Sequence changes in an antibody Fv modelled against a bacterial lipoprotein

The starting design is an antibody Fv that meets its target, a bacterial lipoprotein, with CDR-H3 of the heavy chain (HC) and all three CDRs of the light chain (LC).

Target: MFTGVKVFSATKAKEREELGENVTRWLKSNSDLEIVDRVVCQSSDNEFHCYTLVLFYKHGKSEQAAPQS

Starting design: VH: EVQLLESGGGLVQPGGSLRLSCAASGFTVSSYVMSWVRQAPGKGLEWVSSISGRSGKTYYADSVKGRFTISRDNSKNTLYLQMNSLRAEDTAVYYCARAYGLSDKPGFPMAVWGQGTTVTVSS VL: QAVLTQPASLSASPGASASLTCTLRSGISVGFYSIYWYQQKPGSPPQYLLRYEDDSFKQQGSGVPSRFSGSKDASANAGILLISGLQSEDEADYYCMILHDDGYVFGGGTKLTVL

Computed backbone of the complex, before any changes:
């Protein structure tokens, strides 16, 4: 089961070239999230290719000693 | 009750050393990402260093790399910051902070803070 | 160039809303970062307010009233802290933060005055 979704899209050559770095940056900046699934989609026409990556995640468990009930 | 108590601050000359301590109660230090954040007089917050819970991996701001060492003593449930080669710009209140939730990875906010200990570096 | 930029000060009236901005430098995009917000009153340590990633992930700090909310303005490359129904106790310094290059990075802070 997941509680959130993050979507990345890339349609221009520079965006496609940078997609991996940007996804990695997001994963590192949100490393407390548990990634539970991913979907990759591609659509193309005569001039453009669009990659879409969908990450499904759960929020990490929290534990605070003061409010533990 | 979760508490963080910093100590070890004081007046020190440039080039000198100090070790800050952060005694933790109400939780196990090695279960959380623990951090040091400083604030120079009249200035904003600056992250200094973090140590991950389970793995003990350490992280440092560029301004302190090679001079400061974060560590912990799990038997005393205490976080440390060894500060060497101190400079005037290291003058600040130093806060100890604990992550919001259990994780060996950064990304949880720093949700529990101590009251801070003051370090003054001057001749 | 600072990674995060905040205006030094902002004033607003009791009962009104304040919109505090946190702008990321060129070369990094707000879309790839959770934006964390902290409040600090004089003589006290900072207090965690909230984290905003997007509408699927918003996290309020313990005891933080719902009149504090986060958002992003992609066209301005900025995170936004909205404080509605301003009260005199909201007068404080406000810091944004991100996790960048394996370290936490704070903005310079905004002093909010409630007049």
């Amino acid at each position: 089961m997941f509680t959130g979704v993050k979507v990345f899209s890339a349609t221009k050559a520079k965006e496609r070239e940078e997609l991996g770095e940007n996804v990695t940056r997001w994963l590192k900046s949100n490393s407390d999230l548990e990634i539970v699934d991913r979907v990759v989609c591609q659509s193309s026409d005569n001039e453009f290719h669009c990659y879409t990556l969908v990450l499904f995640y759960k929020h990490g468990k929290s534990e605070q000693a003061a409010p533990q009930s | 009750e979760v508490q963080l108590l910093e100590s070890g601050g004081g007046l020190v000359q440039p080039g000198g050393s100090l070790r800050l301590s952060c005694a933790a109660s109400g939780f196990t230090v090695s279960s959380y990402v623990m951090s040091w954040v400083r604030q120079a007089p009249g200035k904003g917050l600056e992250w200094v260093s973090s140590i991950s819970g389970r793995s003990g991996k350490t992280y440092y701001a560029d301004s302190v790399k090679g001079r400061f060492t974060i560590s912990r003593d799990n038997s005393k449930n205490t976080l440390y910051l060894q500060m060497n080669s101190l400079r005037a710009e290291d003058t600040a209140v130093y806060y100890c902070a604990r992550a919001y939730g259990l994780s060996d990875k950064p990304g949880f906010p720093m949700a529990v803070w101590g009251q801070g200990t003051t370090v003054t570096v001057s001749s | 160039q600072a990674v995060l930029t905040q205006p030094a000060s902002l004033s607003a009236s009791p009962g009104a809303s304040a919109s505090l901005t946190c702008t990321l430098r060129s070369g990094i995009s707000v879309g790839f970062y959770s934006i964390y917000w902290y409040q600090q009153k004089p003589g006290s340590p900072p207090q965690y307010l909230l984290r905003y990633e997007d509408d699927s992930f918003k996290q309020q700090g313990s005891g933080v009233p719902s009149r504090f909310s986060g958002s992003k303005d992609a066209s301005a490359n900025a995170g936004i802290l909205l404080i509605s129904g301003l009260q005199s106790e909201d007068e404080a310094d406000y810091y944004c933060m991100i996790l960048h290059d394996d370290g936490y990075v704070f903005g310079g802070g905004t002093k909010l005055t409630v007049l």

Numbering is sequential along each chain, and residues without an HC or LC label belong to the target. LC F32 and LC Y33 lie against the helix bearing N22, R25, W26 and S29. Nearby, LC E53 forms a salt bridge with K6, and LC R51 forms another with D32. CDR-H3 covers loop residues, with HC P106 at S31 and HC F108 against D32 and G60. All structures and effects are computed rather than measured, each effect resting on a score for the predicted interface.

1. HC G107Q scores far below the starting design. The glycine lightly contacts S31 and D32, whereas the mutant cannot be placed reliably on the target. The loop may need glycine's small size or its unusual backbone freedom.

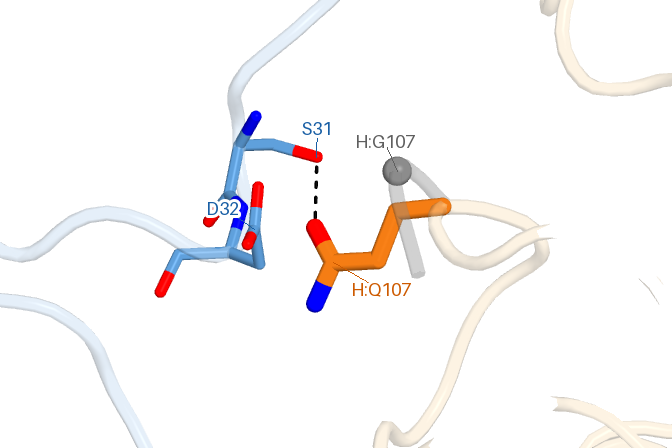
HC G107Q beside S31 and D32, with the old side chain gray, the new one orange and target residues blue. Each close-up shows one of several predicted models, with close polar atoms joined by dashes; only those that persist from model to model count as bonds in the text.

2. HC Y100R leaves the score essentially unchanged, and the starting design remains the running best. Tyrosine rests against S62 and Q64, while arginine only grazes S62, E63 and Q64. The aromatic packing here appears to contribute little.

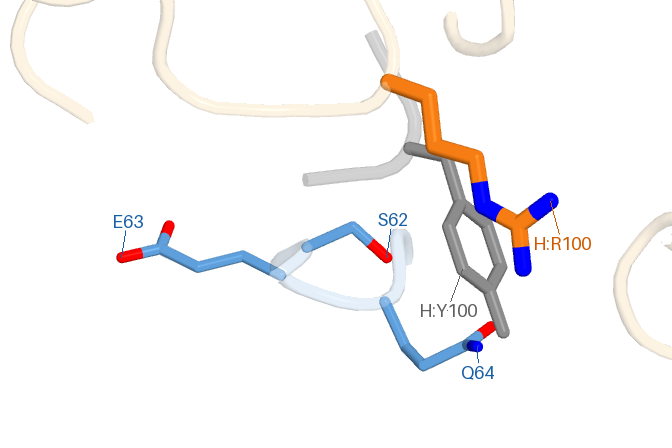
HC Y100R with target S62, E63 and Q64.

3. HC Y100K also scores level with the running best and is not kept. Lysine trades the tyrosine's packing for faint contact with S62 and E63. Like arginine, it forms no salt bridge with the nearby glutamate.

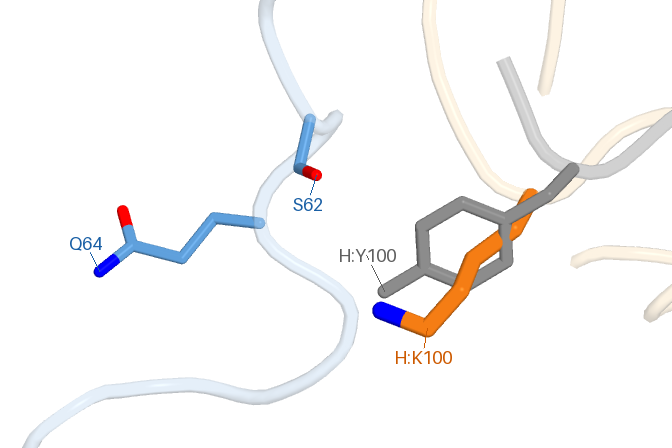
HC Y100K with target S62 and Q64.

4. HC L102K with LC Y33D is predicted to destabilize the complex greatly. The leucine only skims K61 and E63, but the tyrosine hydrogen-bonds to R25 and lies against R25 and S29. The mutant has no dependable modelled placement. Losing the ring from the helix is a plausible cause, although the two mutations cannot be separated.

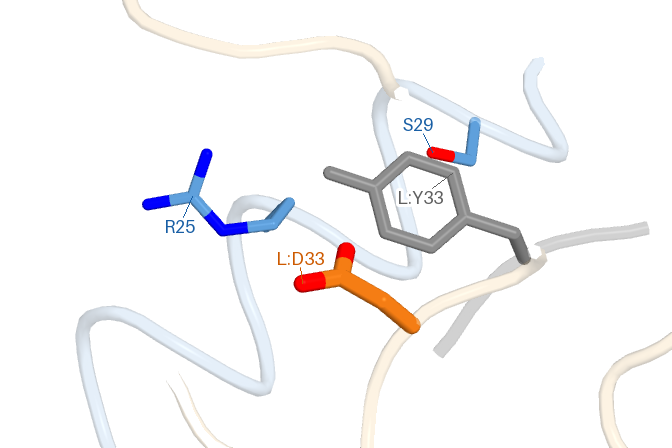
LC Y33D with target R25 and S29.

5. LC L99V is neutral by the score, so leucine stays. Both side chains touch S29. Elsewhere, LC Y33 loses its packing against R25, while backbone hydrogen bonds to the helix rearrange. A smaller aliphatic residue seems adequate here.

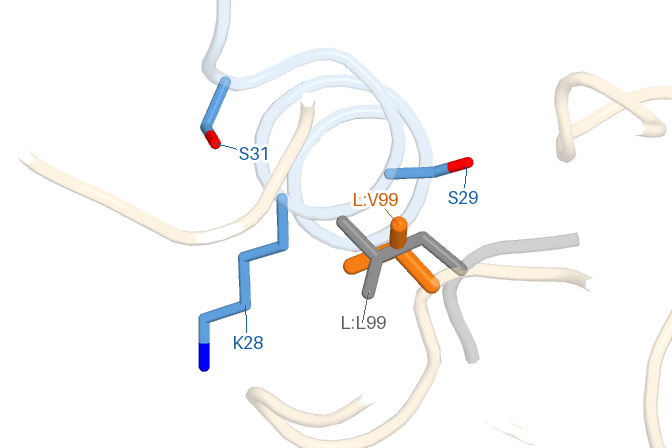
LC L99V with target K28, S29 and S31.

6. HC P106L is far superior by the score and becomes the running best. Leucine keeps the backbone hydrogen bond to S31 and adds one between its own main chain and that of D32. LC S56 also gains a hydrogen bond to the V5 backbone. Proline lacks an amide hydrogen and restricts the backbone, so replacing it probably helps the two loops pair.

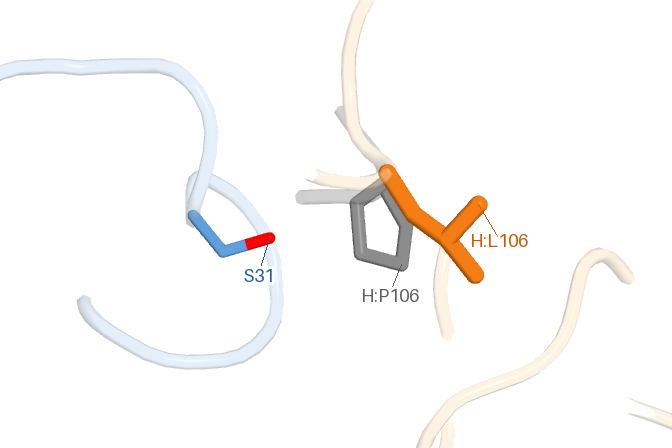
HC P106L with target S31.

7. The LC E53R mutant is expected to be a much weaker binder than the running best. Glutamate pairs with K6 and both hydrogen-bonds to and rests against W26. Arginine instead bonds to N30, and the Fv shifts, losing the main-chain bond between HC L106 and D32. A long, positive side chain is probably unwelcome beside K6.

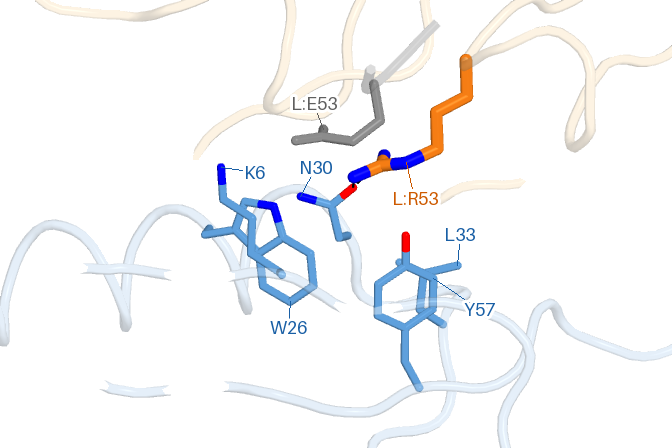
LC E53R with target K6, W26, N30, L33 and Y57.

8. HC L106R scores below the running best. The backbone bond to S31 survives, but the one to D32 disappears, as does the packing of LC Y33 on the helix. Arginine has an amide hydrogen just as leucine does, so the side chain also seems to influence how the loop sits.

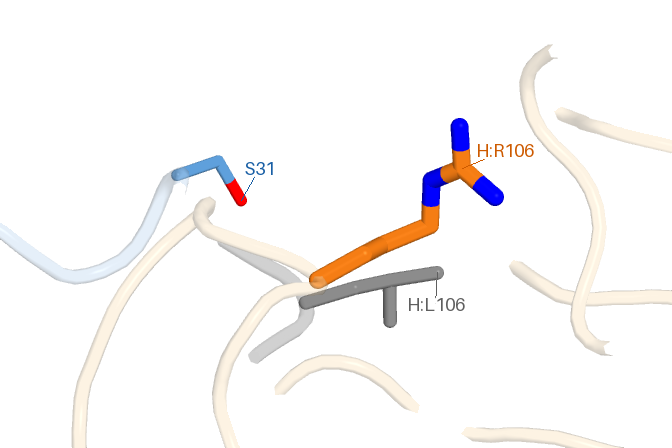
HC L106R with target S31.

9. Together, LC Y33V and LC L99V are inferior by the score. The valines retain the old partners, R25 and S29 for the first and S29 for the second, yet HC L106 loses its bonds to S31 and D32. Because LC L99V alone is neutral in the starting design, suspicion falls on removing the tyrosine, though a joint effect remains possible.

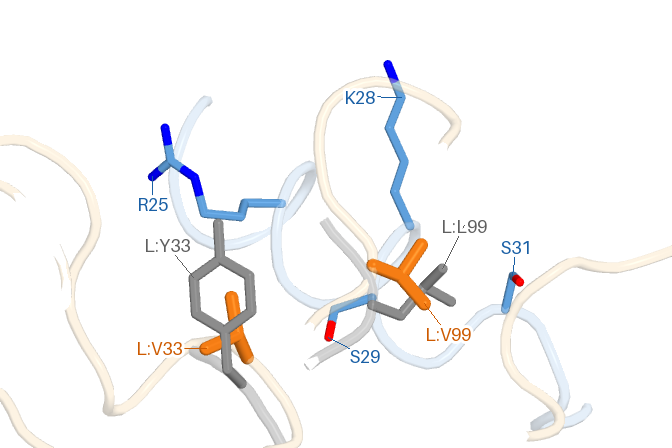
LC Y33V and LC L99V with target R25, K28, S29 and S31.

10. LC G27V makes no appreciable difference to the score and is not carried forward. Neither residue holds a lasting contact with the target, and a hydrogen bond gained between LC Y33 and R25 brings no evident benefit.

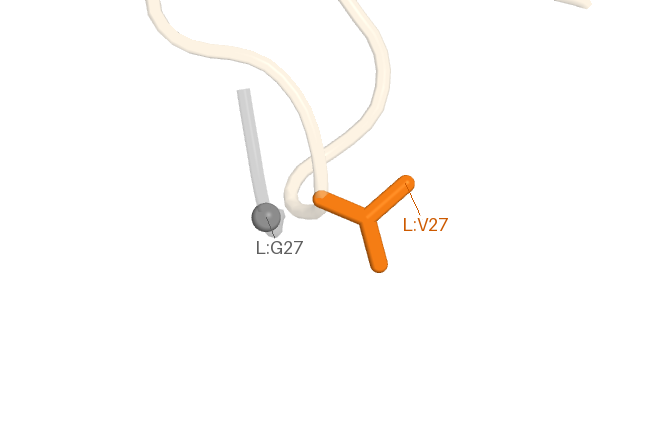
LC G27V, with no target residue near enough to draw.

11. With LC Y36F, the design scores far below the running best. Tyrosine only brushes S29, phenylalanine makes no persistent contact, and the bond from LC S56 to V5 is lost. These small changes do not readily explain so large an effect. The missing hydroxyl may support the antibody's own loop structure.

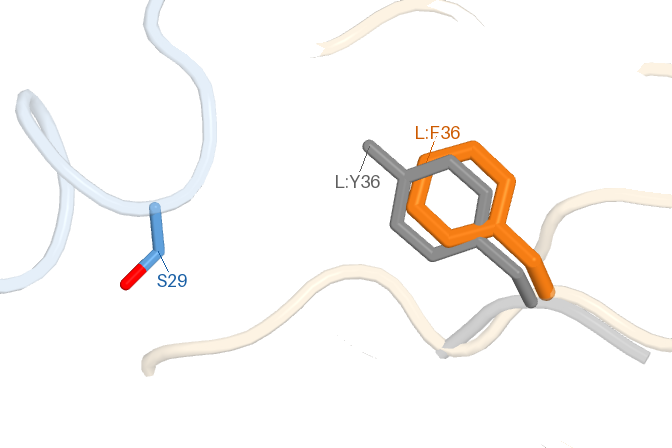
LC Y36F with target S29.

12. LC E53L is predicted to stabilize the complex, and it joins HC P106L in the running best. Leucine gives up the salt bridge with K6 and the hydrogen bond to W26, but nestles against W26 and N30. LC F32 gains contact with R25, and HC F108 with H59. Of the three residues tried here, the uncharged one fares best, suggesting that nonpolar packing beside the tryptophan outweighs the ion pair.

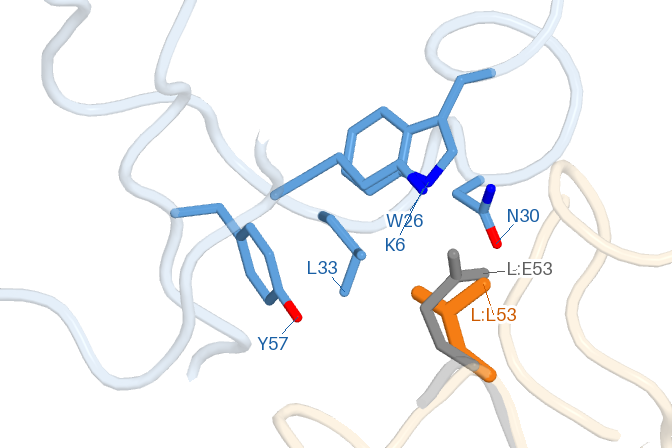
LC E53L with target K6, W26, N30, L33 and Y57.

13. HC Y100S with LC G31E scores above the running best, and both mutations are kept. By now the tyrosine has no lasting target contact, and serine just reaches E63. Glutamate turns the glycine's glancing contact with K6 into a salt bridge. Hydrogen bonds also appear from the HC F108 backbone to D32 and from LC Q59 to H59. Giving K6 an acidic partner again is an attractive explanation, but neither mutation is tested alone.

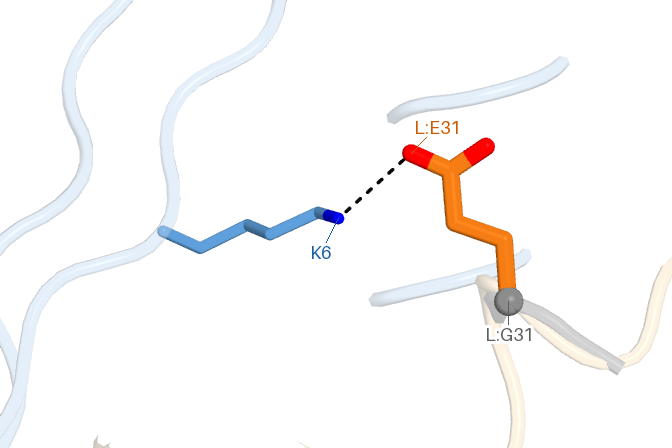
LC G31E with target K6.

14. Combining HC F108Y and LC F57D gives a mutant that is far inferior by the score. In the running best, the HC ring covers D32, H59 and G60, and the LC ring covers L33, Y57 and H59. No reliable arrangement emerges for the mutant. Aspartate may be unsuited to a largely nonpolar patch, the added hydroxyl may crowd the target's loops, or both.

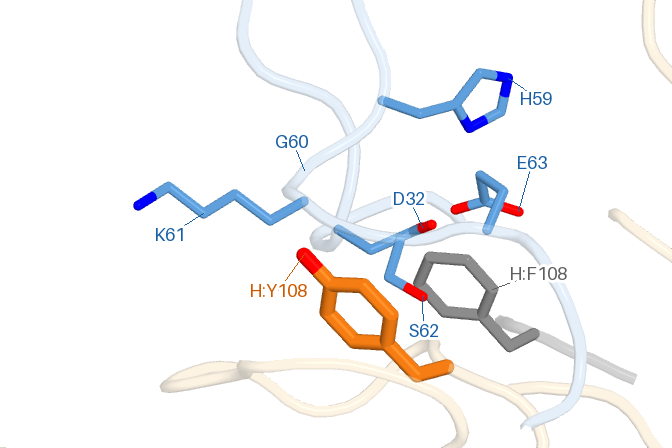
HC F108Y with target D32 and the loop from H59 to E63.

15. HC F108L with LC F32T is expected to be a much weaker binder. Leucine still touches D32 but loses H59, G60 and the backbone bond to D32. Threonine keeps R25, W26 and the backbone bond to N30 but no longer reaches F8 or N22. The salt bridge from LC E31 to K6 also breaks. Both smaller side chains cover less of the target, and either could account for the decline.

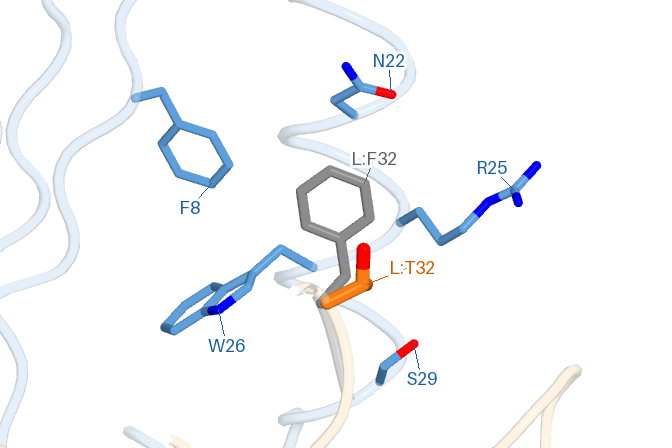
LC F32T with target F8, N22, R25, W26 and S29.

The best design overall is mutant 13, which carries HC Y100S, HC P106L, LC G31E and LC E53L. It scores far above the starting design, and its interface is predicted with confidence.

Final design: VH: EVQLLESGGGLVQPGGSLRLSCAASGFTVSSYVMSWVRQAPGKGLEWVSSISGRSGKTYYADSVKGRFTISRDNSKNTLYLQMNSLRAEDTAVYYCARASGLSDKLGFPMAVWGQGTTVTVSS VL: QAVLTQPASLSASPGASASLTCTLRSGISVEFYSIYWYQQKPGSPPQYLLRYLDDSFKQQGSGVPSRFSGSKDASANAGILLISGLQSEDEADYYCMILHDDGYVFGGGTKLTVL

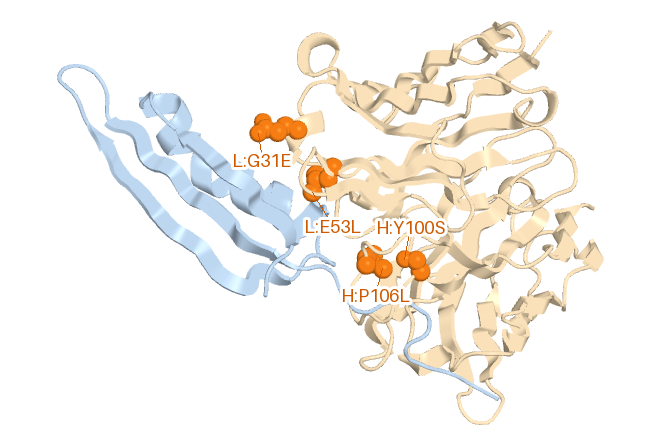
The final complex, with the target pale blue, the binder pale orange and side chains that differ from the start as orange spheres.

Against this target, the predictions favor aromatic and nonpolar packing framed by polar contacts. Along the helix, they favor rings at LC 32 and LC 33, with leucine at LC 53 against W26. Around H59, they favor keeping the phenylalanines at HC 108 and LC 57, although the evidence for all four rings comes from double mutants. The S31–D32 loop is best met by main-chain hydrogen bonds from leucine at HC 106, with glycine at HC 107. In the final model, LC E31, LC R51 and HC R98 supply opposite charges for K6, D32 and E63, respectively.

HC 100, LC 27 and LC 99 appear more tolerant. The predictions disfavor proline or arginine at HC 106, glutamine at HC 107, arginine at LC 53 and removal of the hydroxyl from LC Y36.